The binder covered a surface made mostly of loops on a bacterial DUF4399 domain-containing protein, where exposed nonpolar side chains lay among polar groups. All structures and outcomes described here were computed, and no effect on binding was measured.

Target sequence: MFMRRIILVASLGSISLASCGGEERGRTPASMSAGEHSGPPQVLIVEPADGDTVVGPAVTVRLQAHGLAIVPAGDTTPNSGHHHLFLDRDITPAGTPIPTEPGHIVHLGTGGDTYTFDSVAPGPHRLIAVVGDAVHVPLNPWVVDTVHFVVRAP

Starting 64-residue minibinder: QSEKEKLEDKQREFFKKKGYDDEAADILVKAKGEKENLFKLGISEENYQILKKLYEEFKKLVAQ

Modelled complex:
Amino acid sequence: MFMRRIILVASLGSISLASCGGEERGRTPASMSAGEHSGPPQVLIVEPADGDTVVGPAVTVRLQAHGLAIVPAGDTTPNSGHHHLFLDRDITPAGTPIPTEPGHIVHLGTGGDTYTFDSVAPGPHRLIAVVGDAVHVPLNPWVVDTVHFVVRAP
Amino acid sequence: QSEKEKLEDKQREFFKKKGYDDEAADILVKAKGEKENLFKLGISEENYQILKKLYEEFKKLVAQ
């Protein structure tokens, strides 16, 4: 369980952000103490958003990460990991490797942040995104996000 | 196949039985249980403590 806010680094749209105080880098977060980035690592499922209805059967997942680097599995970058997705499955126990299960549990081991489930049934679904280490074990503390969405037939 | 290679093969299979895939098992064998090697791979301190117990378990198994 957790509630995550995307710290909307308005890196979208532009690198300029209105500053609210703190270190005055104007609208551009410079890197760290720009107010909110000093927090712990985060992952956010930005699509599908929690509560969305999407037209199936394909569901495209888009992720964002903050406070850590997303790299391919096996990369030796400190403070890094790669995405894992659980569709309609529970996250694995702490300290254990995440399995694979086609259509449900997938590893984005190339360091990607986008994945498409091709054949998702109509109805309600739960998606969990987890950042895992080079051996596919969830980071500790966990870097996770959960959304619920509904698929409707085309 | 050398005695070192035979032991590494056993350790790789040990990790695979614990649920690690081929690449992850190879990473763990090559890391030799060294905290510095595992930390460089992004493995947290708490997850290292769990792995440490697995490395110790393997040592006990092969000491039989």
């Amino acid at each position: 369980m957790f509630m995550r806010r995307i710290i909307l680094v308005a890196s979208l749209g532009s690198i300029s952000l209105a500053s609210c105080g703190g270190e005055e880098r104007g609208r551009t977060p410079a890197s760290m103490s720009a107010g909110e980035h000093s927090g712990p690592p985060q992952v956010l499922i930005v699509e599908p958003a929690d509560g969305d209805t999407v037209v199936g059967p394909a569901v495209t997942v888009r992720l964002q990460a903050h406070g850590l680097a997303i790299v391919p599995a096996g990369d030796t970058t400190p403070n890094s990991g790669h995405h894992h997705l659980f569709l309609d499955r529970d996250i694995t126990p702490a300290g254990t490797p995440i399995p694979t299960e086609p259509g449900h549990i997938v590893h984005l081991g190339t360091g990607g942040d986008t994945y498409t489930f091709d054949s998702v049934a109509p109805g309600p679904h739960r998606l969990i995104a987890v950042v895992g280490d080079a051996v596919h074990v969830p980071l500790n503390p966990w870097v996770v996000d959960t959304v619920h969405f509904v698929v409707r037939a085309p | 196949q050398s005695e070192k290679e035979k032991l590494e093969d056993k350790q790789r299979e040990f990790f695979k039985k614990k649920g690690y895939d081929d690449e992850a098992a190879d990473i763990l064998v090559k890391a030799k249980g060294e905290k510095e090697n595992l930390f460089k791979l992004g493995i947290s301190e708490e997850n290292y403590q769990i792995l440490k117990k697995l490395y110790e378990e393997f040592k006990k198994l092969v000491a039989q």

Initially, binder residues Y20, A24, I27 and L28 surrounded target V135, while binder D21, E46 and N47 formed hydrogen bonds to target H136, N140 and the P138 backbone, respectively. Each round mutated the best design so far and was compared with it. Mutations were carried forward only when the variant ranked higher.

Round 1 tested Y20H+A24Y+K40E+I43L. Y20 had rested on target P97 and V135, A24 on V135 and I43 on D133, while K40 grazed target residues D75 to P78. The variant ranked far lower and could not be placed reliably on the target. Crowding by tyrosine at position 24 was one possible cause among the four changes.

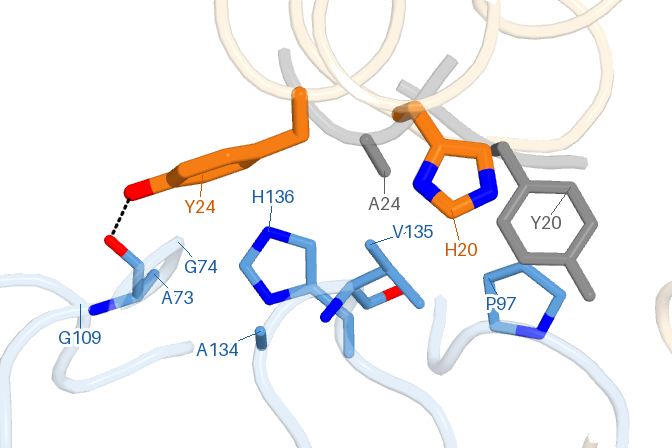
Y20H and A24Y near target P97, V135 and H136, with old side chains gray, new ones orange and target residues blue. These views use one predicted model apiece and draw its polar contacts as dashes; a bond that most other predictions lack is treated as absent in the text.

Round 2 introduced G19W at a loop glycine that only brushed target P97. This design ranked far lower. No dependable binding arrangement emerged, suggesting that the loop needed glycine's backbone freedom or lacked room for an indole ring.

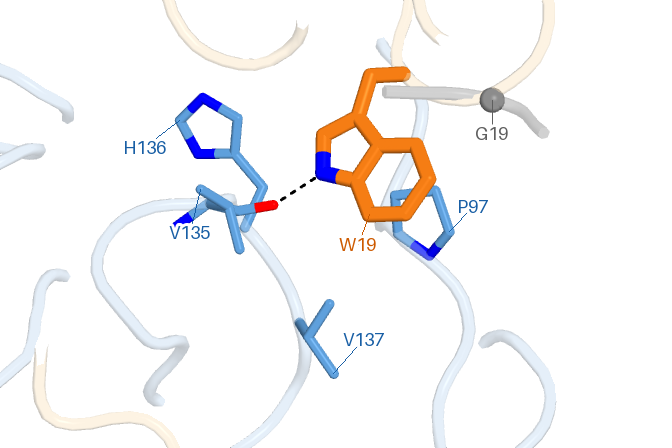
G19W beside target P97, V135, H136 and V137.

In round 3, E46F replaced a helix 4 glutamate that lay against target N140 and hydrogen-bonded to it. The mutant ranked higher and was kept. F46 gave up the hydrogen bond but stayed against N140 and also reached target A94. The ring probably repaid that loss by covering more surface across two target loops.

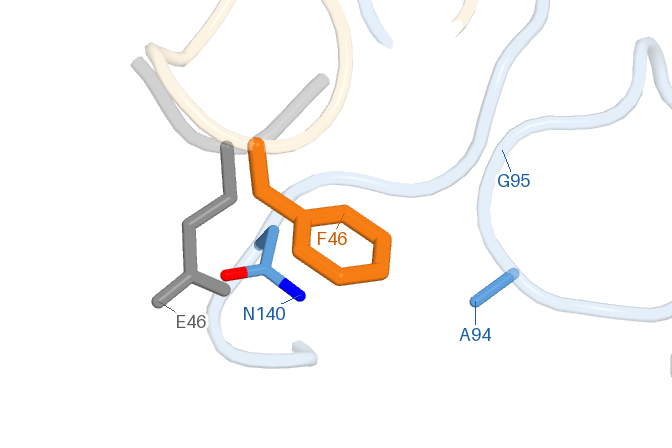
E46F with target A94, G95 and N140.

Round 4 combined D21L+I50V+L54H+K59D. D21 had hydrogen-bonded to target H136 and I50 had touched target G95, whereas L54 and K59 made no lasting contact. The combination ranked higher and became the best design so far. L21 now leaned on H136, V50 still met G95, and H54 and D59 stayed off the interface. Binder E23 and N47 gained hydrogen bonds to target H136 and D133, respectively, although Y20 lost a contact with target V137. Giving the histidine both a nonpolar neighbour and an acidic partner may have helped, but no mutation was tested alone.

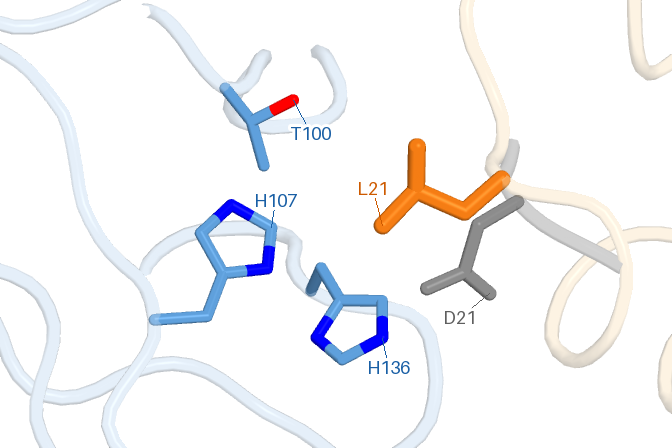
D21L with target T100, H107 and H136.

Round 5 applied L21R+E23N+L41Q+S44G. L21 and E23 had both engaged target H136, while L41 skimmed target D75, T76 and A134, and S44 skimmed N140. The result ranked far lower. Its placement was uncertain, perhaps because both partners of H136 had changed at once.

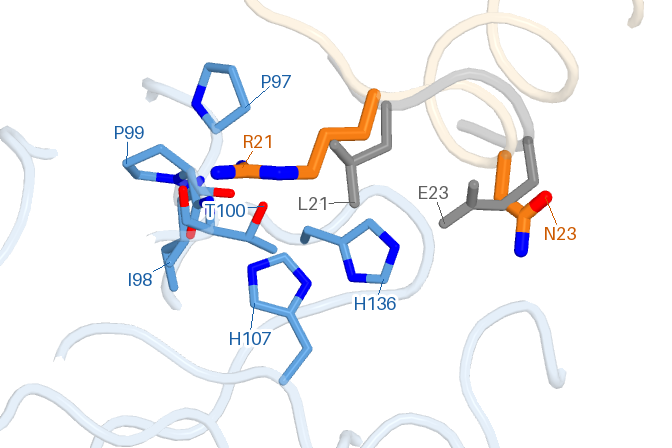
L21R and E23N, overlaid on the earlier design's pose, near target P97, T100, H107 and H136.

In round 6, the mutations were L21T+I43R+N47L. L21 had contacted target H136, I43 had lightly touched D133 and V135, and N47 had hydrogen-bonded to D133 and the P138 backbone. The design ranked far lower. Contacts were nonetheless plentiful: T21 retained H136, R43 bonded to the backbone of target D75 and S80 and lay against S80 and D133, L47 met target L139 and N140, and F46 reached target G95. These may not have compensated for losing the N47 hydrogen bonds or for confining a charged arginine.

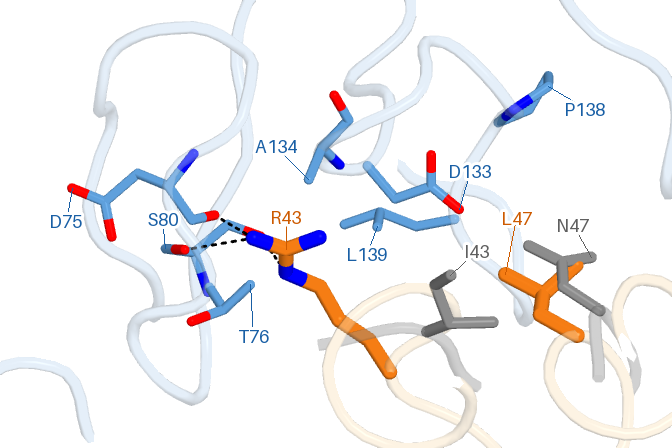
N47L and I43R among target D75, S80, D133, P138 and L139.

Round 7 made the reversion F46E, removing the ring that spanned target A94 and N140. It ranked lower. Glutamate touched only N140, supporting the inference that the wider coverage by phenylalanine was useful.

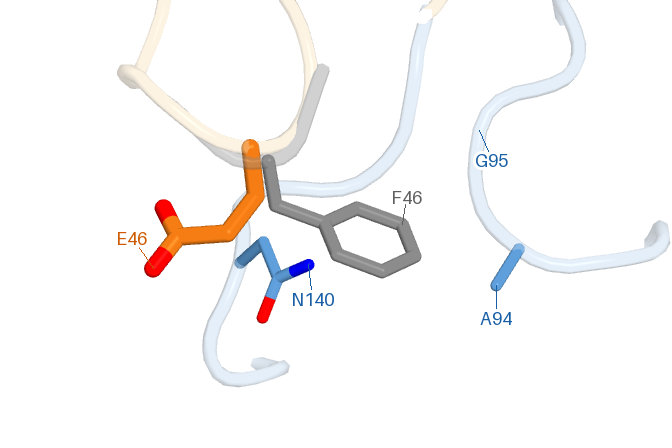
F46E with target A94, G95 and N140.

Round 8 examined A24Y alone, at the helix 2 alanine facing target V135. The variant ranked far lower, and the prediction settled on no credible complex. This mutation was thus sufficient for a drop like that of round 1, probably because a ring could not fit where the helix approached V135.

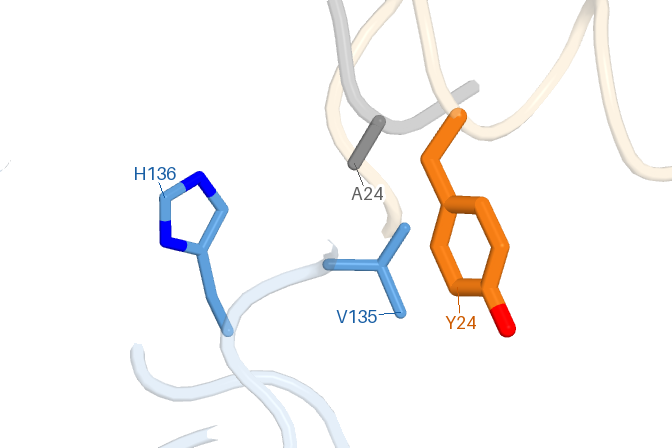
A24Y beside target V135 and H136.

Round 9 brought together E23D+A24V+I43A. E23 had bonded to target H136, A24 had sat against V135, and I43 had brushed D133 and V135. This set ranked far lower, with no well-defined binding position. Even valine may have been too bulky at position 24, though the other mutations could have contributed.

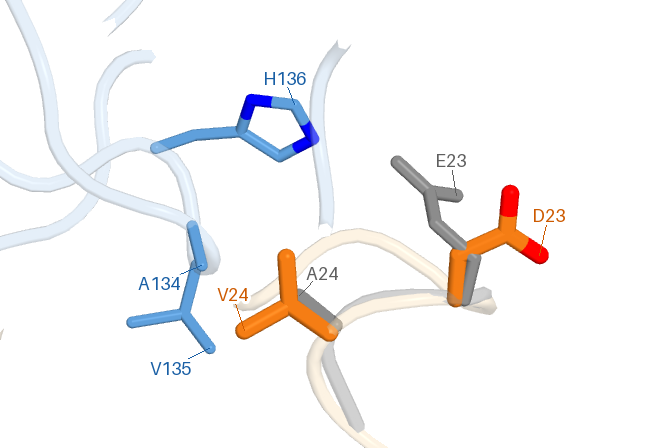
A24V and E23D, superimposed on the earlier design's pose, with target A134, V135 and H136.

In round 10, Y20L+L41Y+F46Y altered the Y20 contact with target P97 and V135, the marginal L41 contact with D75, T76 and A134, and the F46 contact with A94 and N140. The mutant ranked far lower. It lacked a trustworthy placement, so contacts could not show which change was responsible.

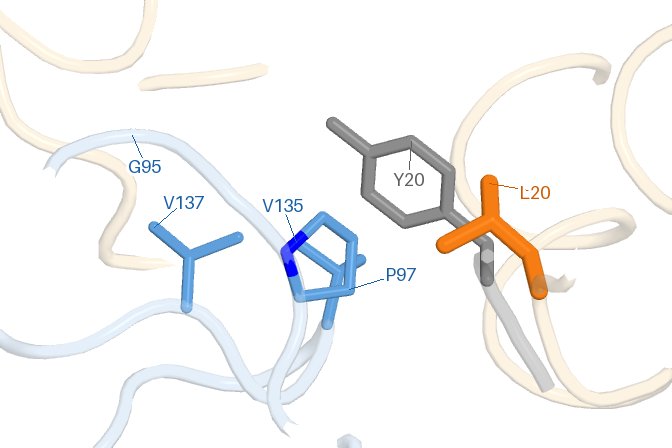
Y20L near target G95, P97, V135 and V137.

Round 11 reversed a charge with E23R, at the glutamate hydrogen-bonded to target H136. That single change ranked far lower. R23 made no persistent contact, although binder L41 settled against target A134. The histidine appeared to favor a hydrogen-bond acceptor here, a role that the arginine side chain could not fill.

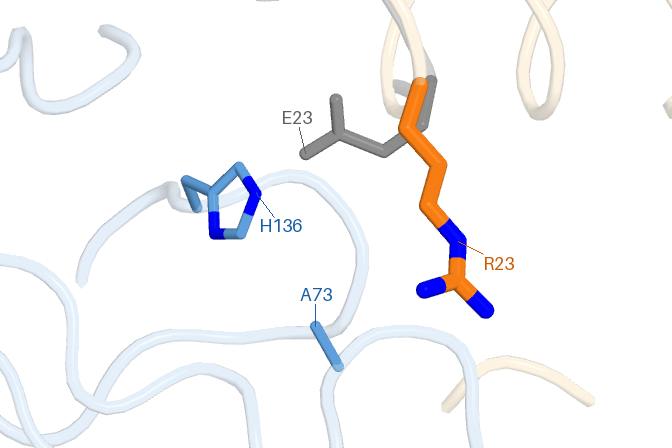
E23R with target A73 and H136.

Round 12 changed helix 2 through E23S+I27V+L28Y. E23 had bonded to target H136, and I27 and L28 had flanked target V135. The design ranked far lower and had no reliable docking arrangement. Shorter side chains at 23 and 27 may have fallen short of their partners, or tyrosine may have crowded V135.

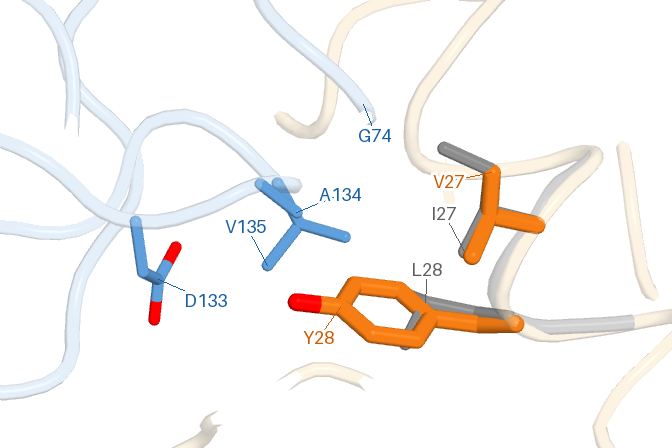
L28Y and I27V, laid onto the earlier design's pose, near target G74, D133, A134 and V135.

Round 13 tested E23R+L41I+S44A+N47Q. E23 had hydrogen-bonded to target H136, and N47 to target D133 and P138, while L41 and S44 made only glancing contacts. The combination ranked far lower. Its binding position was unresolved, and E23R, already damaging alone, could have accounted for the result.

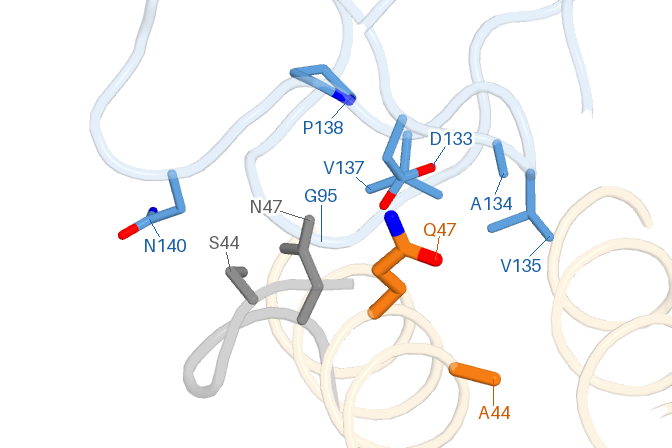
N47Q and S44A, overlaid on the earlier design's pose, with target D133, V137, P138 and N140.

In round 14, A24E+L41E+G42T replaced the alanine against target V135, the leucine grazing target D75, T76 and A134, and a glycine grazing D133. The variant ranked far lower. The binder shifted, with E24 touching V135 and bonding to H136, T42 lying along target T76 to P78, and E41 just reaching P78. Binder F39, I43 and S44 gained contacts, but E23, I27 and V50 lost theirs with target H136, V135 and G95, respectively. A larger residue at 24 may have helped push the binder into a less favorable position.

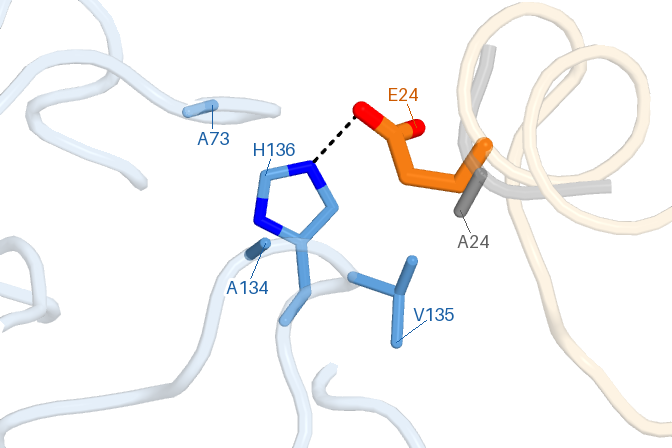
A24E with target A73, A134, V135 and H136.

Round 15 introduced E23D+L28I+L41M. E23 had bonded to target H136, L28 had touched V135, and L41 had skimmed D75, T76 and A134. This design ranked higher, and all three mutations were retained. D23 kept the hydrogen bond and also lay against H136, I28 stayed on V135, and M41 rested on T76 and A134. Binder N47 gained contact with target V137, while Y20 lost V135. Flexible methionine and the shorter acid plausibly fitted more closely, though their effects were not separated.

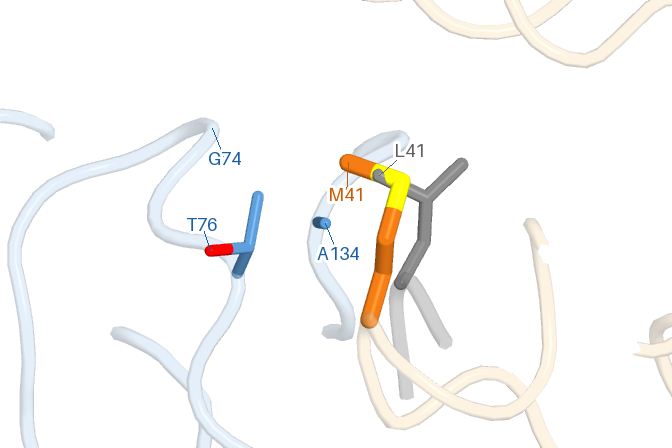
L41M beside target G74, T76 and A134.

Round 16 applied A24L+I43A+F46Q, where A24 and I43 had contacted target V135 and F46 had covered target A94 and N140. The mutant ranked far lower. No convincing complex was predicted, consistent with crowding at 24, loss of nonpolar surface at 43 and 46, or both.

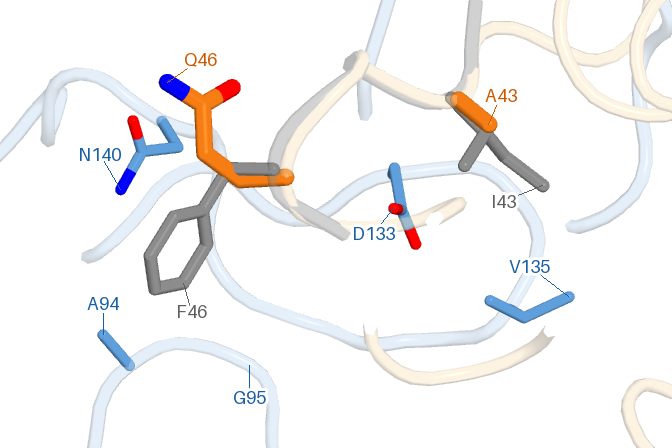
F46Q and I43A, superimposed on the earlier design's pose, near target A94, D133, V135 and N140.

Round 17 combined D23E+A24I+V50G, at residues that had engaged target H136, V135 and G95, respectively. It ranked far lower and could not be positioned with confidence. Because glutamate at 23 had been tolerated earlier, bulk at 24 or a helix-weakening glycine at 50 seemed the likelier cause.

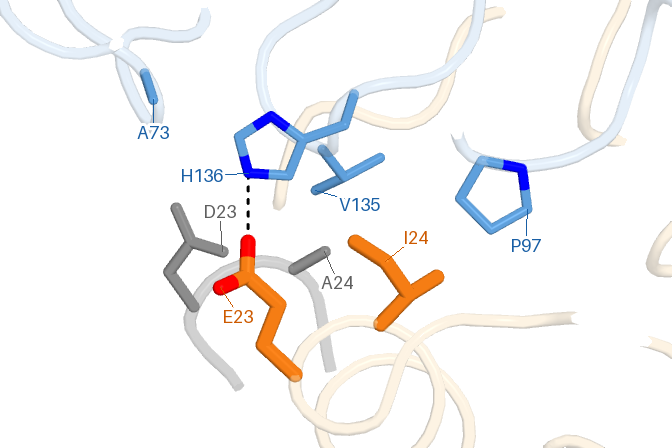
A24I and D23E with target A73, P97, V135 and H136.

The best design overall came from round 15 and carried D21L+E23D+L28I+L41M+E46F+I50V+L54H+K59D. It ranked far higher than the starting design, and its interface was predicted with confidence.

Final sequence: QSEKEKLEDKQREFFKKKGYLDDAADIIVKAKGEKENLFKMGISEFNYQVLKKHYEEFDKLVAQ

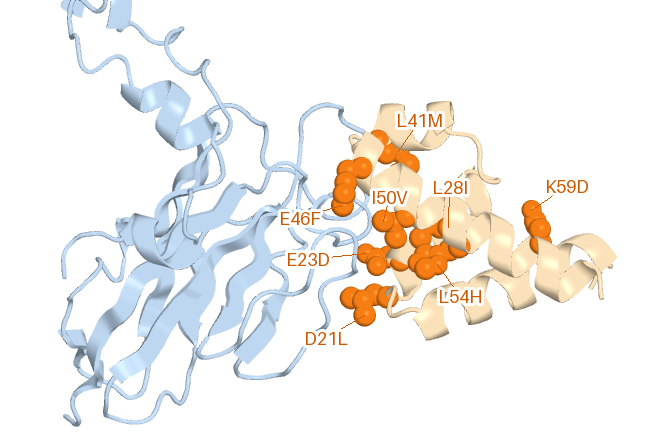
The whole final complex, with the target pale blue, the binder pale orange and side chains that differ from the start as orange spheres.

Taken together, the predictions favored a nonpolar cradle for target V135, built from binder A24, I27, I28 and I43. Beside it, they favored leucine at 21 and an acid at 23 for target H136, and asparagine at 47 for hydrogen bonds to target D133 and the P138 backbone. Phenylalanine at 46, spanning target A94 and N140, was the only gain traced to a single mutation. Binder Y20 on target P97, M41 on T76 and A134, and V50 on G95 completed a largely nonpolar rim.

The clearest things to avoid, each shown by a single mutation, were tryptophan in place of binder G19, arginine at 23, tyrosine at 24 and, less severely, glutamate at 46. Replacements of I43 or N47 also fared poorly, although only combinations were tested. Every variant that enlarged A24 ranked far lower, so the predictions favored keeping that side chain small, with larger aliphatic neighbours closing around target V135.